# Editing a minibinder against TsaE

The binder covers a patch where the target's N-terminal strand lies beside a helix, with hydrophobic side chains between them and charged ones along the helical edge. The target is the tRNA threonylcarbamoyladenosine biosynthesis protein TsaE from a candidate division Zixibacteria bacterium.

Target sequence: MEPISFLSDSEQKTQELAEDFARELQKGSLVALTGQLGAGKTVFARGLCRGLGFEGIVSSPSYTLVNIYKGRFRINHVDLYRIENTDEIADLDPDELFYPEGVTIIEWAEKIKQMLPARKWIIYLELAGKNKRRIEIFDSVWPDKIG

Starting minibinder, 90 residues: GPEVEIRIRSDIDDDADAEEVAAMLREIAQEEENDAPVVIEVEQRGDRITQTLRRNGHRATHSFRATPANFPHLRLRARLAFFELRQAER

In silico complex, binder last:
Amino acid sequence: MEPISFLSDSEQKTQELAEDFARELQKGSLVALTGQLGAGKTVFARGLCRGLGFEGIVSSPSYTLVNIYKGRFRINHVDLYRIENTDEIADLDPDELFYPEGVTIIEWAEKIKQMLPARKWIIYLELAGKNKRRIEIFDSVWPDKIG
Amino acid sequence: GPEVEIRIRSDIDDDADAEEVAAMLREIAQEEENDAPVVIEVEQRGDRITQTLRRNGHRATHSFRATPANFPHLRLRARLAFFELRQAER
């Protein structure tokens, strides 16, 4: 799949894009959110959760590493910002996180690229000017620019 | 939902695939709250697909490589093209 690219000039537009994208998610889906700090990963995650039918508060689980929500499916929201070693993943129930019965959303997923299943959505977010973000969607294959 | 006109043009002659694509595109279009008429064009030249949505004088176009028999990701691209139309109309 060639990537789909969007320019967003607000958190609202980023969230709305994610909400629409989430309609294509199904049981077993994994969404890898990537990009620099402040690029909008958590805003995108909120949109995904809303599109999956969760109406509660979504915040980054950077300290707890995993939050669990209930929408049309169970939603595992993972934030790997603080991990420094992939051995730490063993404590997070990787079978459920990587092969979920519902949906898994992982912020900072590039930290564990080789551990992720072959089939996944990869969302790349980057700063593109004042209040502007570029959002790119990839299917399964990591683009070279994501390290 | 909106009145939808779908035009599918392919240099690969498989009318069954065209009907499946049209049905999928109508399903996506029916999710729209905006009732303005929509024109959706899907043109295939070899392995190159161009999908264009038009509504209220705005358009959203995605061009990509895919096999005509499978049209992978046309559904996702249609959904996100409608998102682009909604942005442009604000």

All structures and binding outcomes here are computed, and none is measured experimentally.

## 1. What does R77F do in the binder's second helix?

This variant is predicted to bind more weakly than the starting design, which remains the running best. Arginine rests against target I4 and hydrogen-bonds to the backbone of target E2. Phenylalanine keeps the I4 contact and adds target M1, but cannot form the hydrogen bond, which may contribute to the setback.

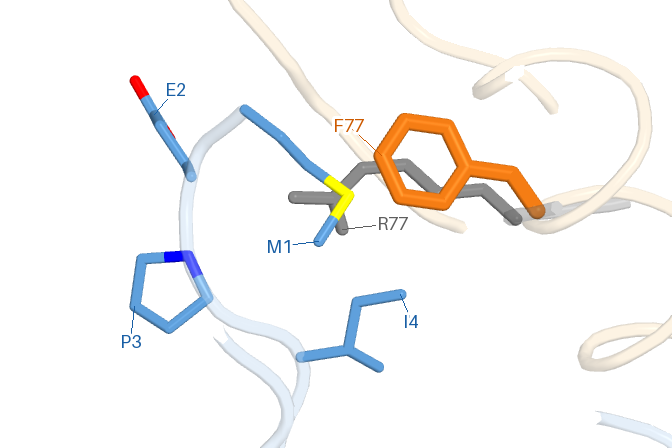
R77F beside target M1, E2, P3 and I4, with the old side chain gray, the new one orange and target residues blue. These views use one predicted model apiece and draw its polar contacts as dashes; the text counts only contacts that most of the models share.

## 2. How does A69E fare in a binder loop?

Predicted binding is about the same, and the edit is not kept. Alanine has no consistent partner, while glutamate just grazes target M1. Binder R65 gains a backbone hydrogen bond to target E2 and binder H73 meets target W121, without evident benefit.

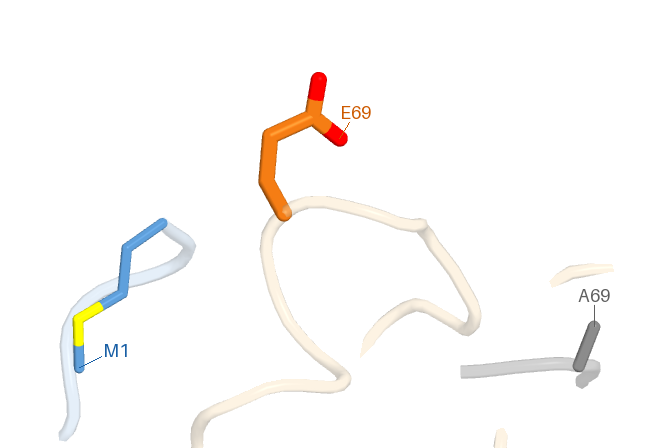
A69E near target M1, with the old binder laid onto the new pose.

## 3. What follows from D17V in the binder's first helix?

The variant is predicted to bind more tightly and becomes the running best. Neither aspartate nor valine holds a target contact. Elsewhere, binder R65 and N70 gain backbone-mediated hydrogen bonds with target E2, and binder H73 settles against target W121. The effect is presumably indirect, though the R65 and H73 contacts also appear with A69E and so are unlikely to explain it alone.

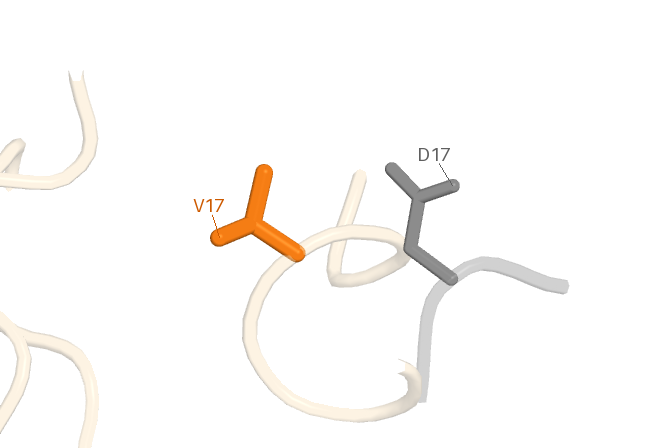
D17V, with the old binder laid onto the new pose and no target residue close enough to draw.

## 4. What happens with R79S in the second helix?

With serine, the design is predicted to bind far worse, so arginine stays. Binder R79 lies along target D20, R23 and E24, forming a salt bridge with E24 despite the nearby positive charge of R23. Serine loses all of this, and binder R75 also lets go of E24. The long arginine seems to support a wider charged network.

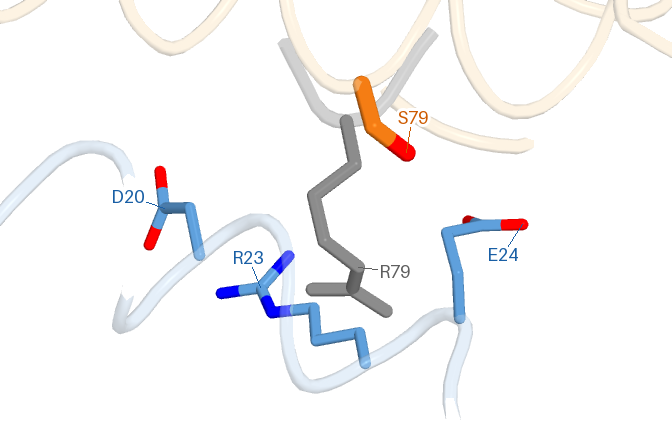
R79S with target D20, R23 and E24.

## 5. How does P72R play out in the loop before that helix?

This design is predicted to bind much more weakly and is set aside. Proline has no lasting target contact, and arginine only brushes target D139, while binder R75 loses its salt bridge to target E24. Proline's rigidity may help position the neighboring helix.

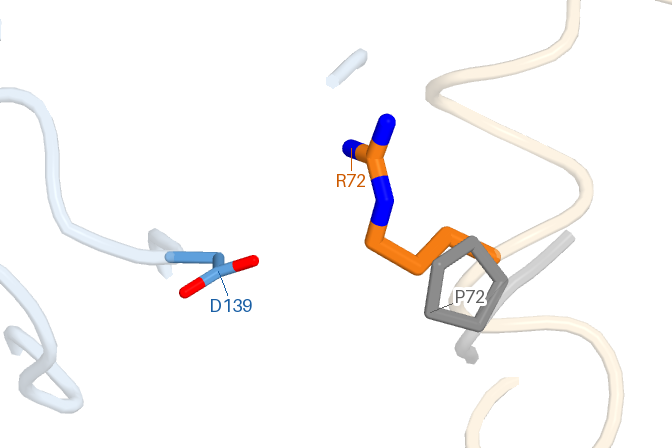
P72R near target D139.

## 6. What about E20R in the binder's first helix?

The charge reversal leaves predicted binding essentially unchanged, and the running best stands. Neither side chain engages the target, consistent with a position outside the interface.

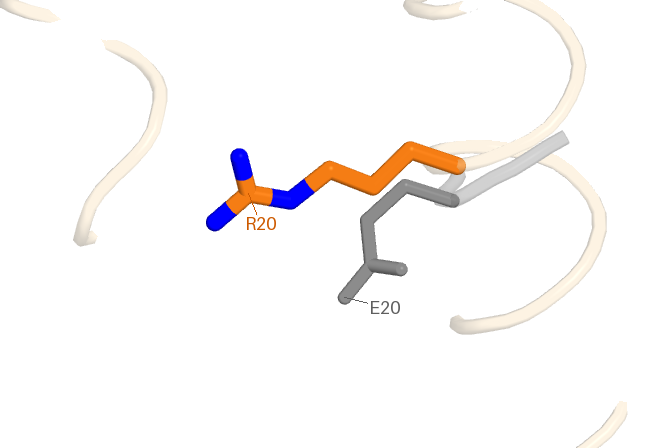
E20R, with no target residue near enough to show.

## 7. What comes of H73W in the binder loop?

Tryptophan gives a design predicted to bind far worse, so histidine is retained. Histidine sits against target M1, W121 and D139 and hydrogen-bonds to D139. The larger ring also reaches target P3, I4, I137 and F138, but that bond disappears. Binder N70 loses its bond to target E2, and binder F83 leaves target K13. Broader contact apparently cannot replace a precise polar fit.

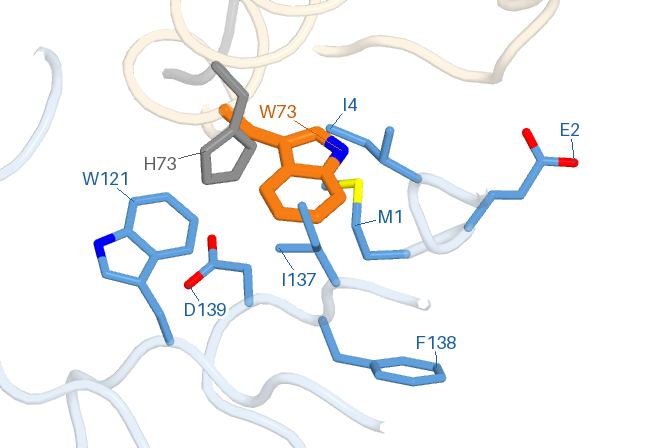
H73W among target M1, E2, I4, W121, I137, F138 and D139.

## 8. What does H62Q do in the binder's fourth strand?

The design is predicted to bind better, and H62Q joins D17V in the running best. Histidine only skims target I4, and glutamine has no persistent partner on the target. The contacts do not explain the gain.

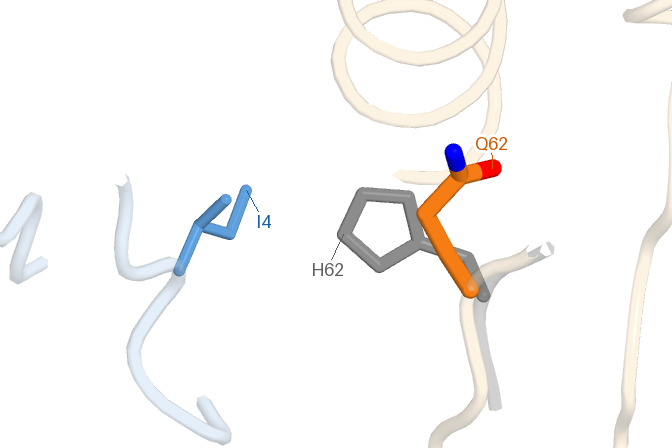
H62Q near target I4.

## 9. How does R86M fare in the second helix?

The variant is predicted to bind far more weakly and is dropped. Arginine forms a salt bridge with target D20, whereas uncharged methionine finds no stable contact. Binder R75 and R79 also lose contacts with target E24, suggesting that these arginines hold the helix in place together.

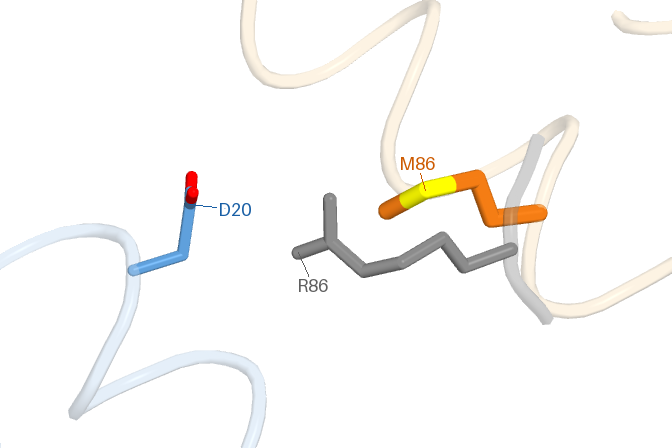
R86M with target D20.

## 10. What does R77F do alongside D17V and H62Q?

This time predicted binding is about level with the running best, which keeps its arginine. Phenylalanine again trades the hydrogen bond to target E2 for contact with target M1. Binder R65 now leans on E2, while binder H73 loses its packing against target D139, and binder L76 and L80 leave target I4. The cost of this edit evidently depends on the surrounding design.

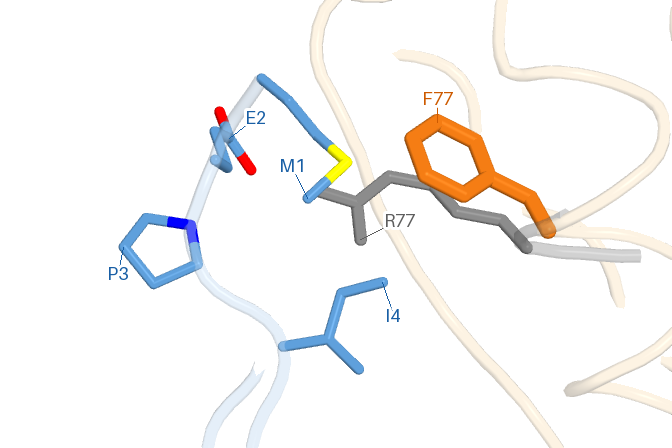
R77F in the updated binder, with target M1, E2, P3 and I4.

## 11. What follows from Q62R in the fourth strand?

The variant is predicted to bind about as well, so glutamine remains. Unlike glutamine, arginine hydrogen-bonds to the backbone of target S5 and lies against target F6. Since the two fare alike, the earlier gain here may owe more to removing histidine than to its replacement.

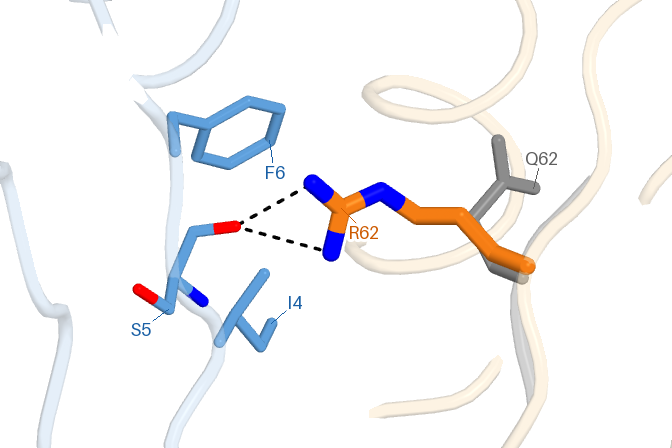
Q62R beside target I4, S5 and F6.

## 12. What happens with the loop edit A69S?

Predicted binding hardly moves, and alanine stays. In the running best, alanine lightly touches target M1, and serine does likewise. Together with A69E, this suggests a tolerant position at the rim.

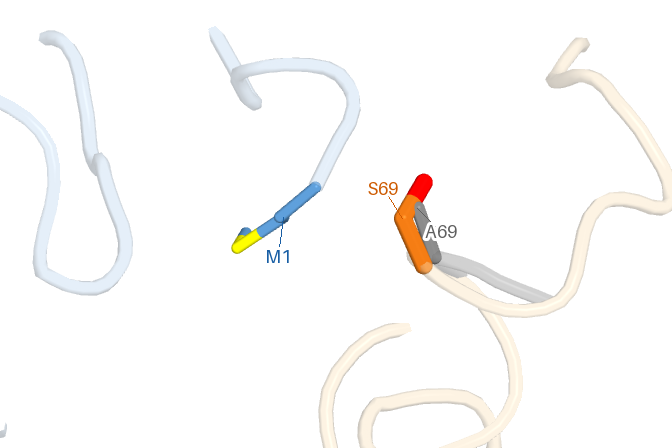
A69S near target M1.

## 13. How does R48V play out in the binder's third strand?

No appreciable change in binding is predicted, and the edit is not carried forward. Valine gives up arginine's salt bridge to target E2 and gains nothing in its place. That bridge seems dispensable, perhaps because other binder residues still hydrogen-bond to E2.

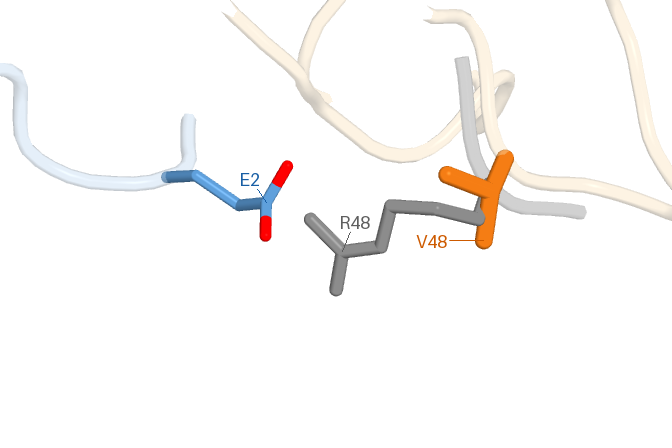
R48V with target E2.

## 14. What comes of F83L in the second helix?

The leucine variant is predicted to bind worse, so phenylalanine is kept. The ring spans target F6, K13, E16, L17 and D20, while leucine misses F6 and K13. Binder L80 gains target L17 and binder Q87 bonds to the backbone of K13, but binder R79 loses its packing against target E24. The smaller side chain probably fills this site less well.

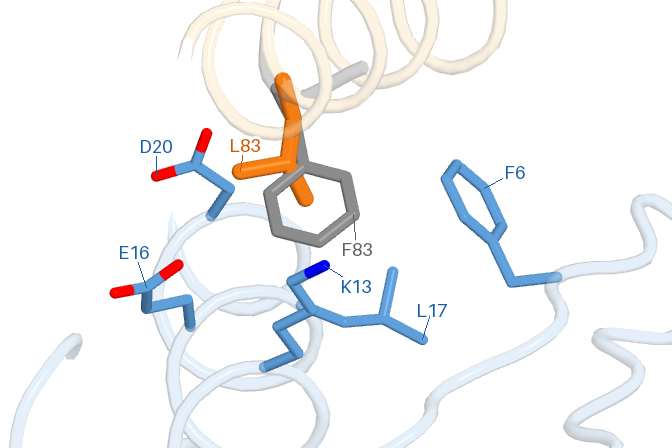
F83L among target F6, K13, E16, L17 and D20.

## 15. What about Q87E, one turn farther along?

Predicted binding is much the same, leaving the running best as it is. Both side chains lie against target K13, but glutamate replaces a hydrogen bond to target E16 with a close approach of like charges. Attraction to the lysine may offset that repulsion.

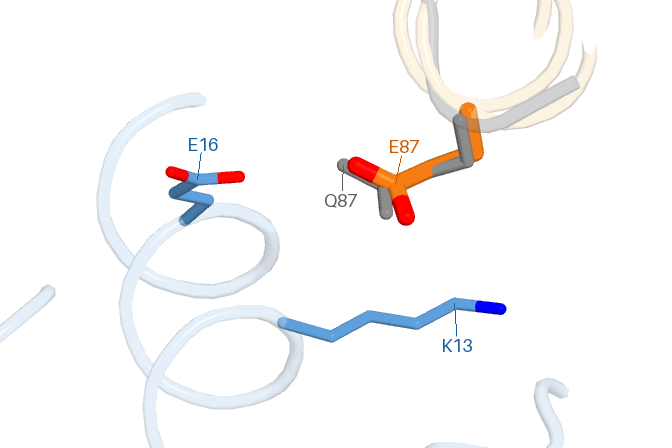
Q87E with target K13 and E16.

## 16. What does E84L do in the same helix?

This variant is predicted to bind much worse and is not kept. Glutamate and leucine both rest against target F6, so the contacts offer no explanation. The position may be partly exposed to water, which would suit a charged side chain.

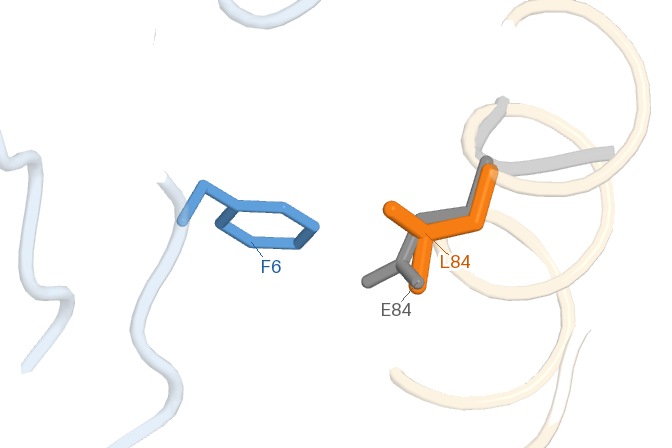
E84L beside target F6.

## Which design stands at the end?

The overall best carries D17V and H62Q. It is predicted to bind far more tightly than the starting design, with a confidently modelled interface.

Final sequence: GPEVEIRIRSDIDDDAVAEEVAAMLREIAQEEENDAPVVIEVEQRGDRITQTLRRNGHRATQSFRATPANFPHLRLRARLAFFELRQAER

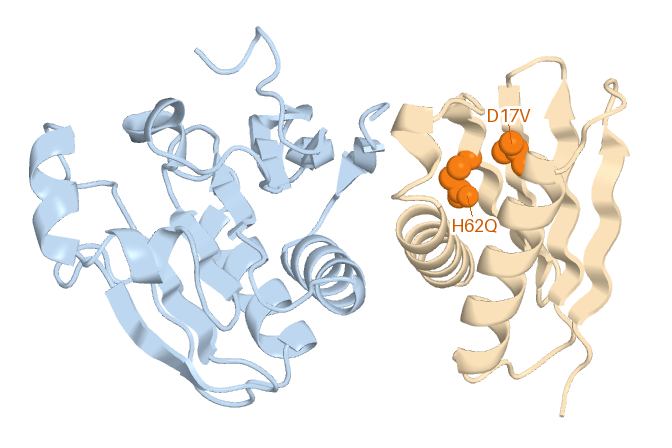
The final complex, with the target pale blue, the binder pale orange and the side chains changed by D17V and H62Q as orange spheres.

## What does this target want from a binder?

The predictions favor a helix that pairs hydrophobic packing with positive charge. Binder L76 and L80, neither of them edited, together cover target I4, F6, F21 and W121, and an aromatic ring at binder position 83 is preferred to leucine. Arginines at binder positions 79 and 86 pair with target E24 and D20, accompanied by binder R75. In the preceding loop, the predictions favor proline at 72 and a histidine at 73 that hydrogen-bonds to target D139.

They argue against removing the charges at 79 and 86, enlarging 73 to tryptophan, or replacing glutamate at 84 with leucine. Phenylalanine at 77 brings no advantage over arginine, while binder positions 48, 69 and 87 tolerate the edits tried. The favored valine at 17 and glutamine at 62 hold no target contact, so positions outside the contact surface also deserve attention.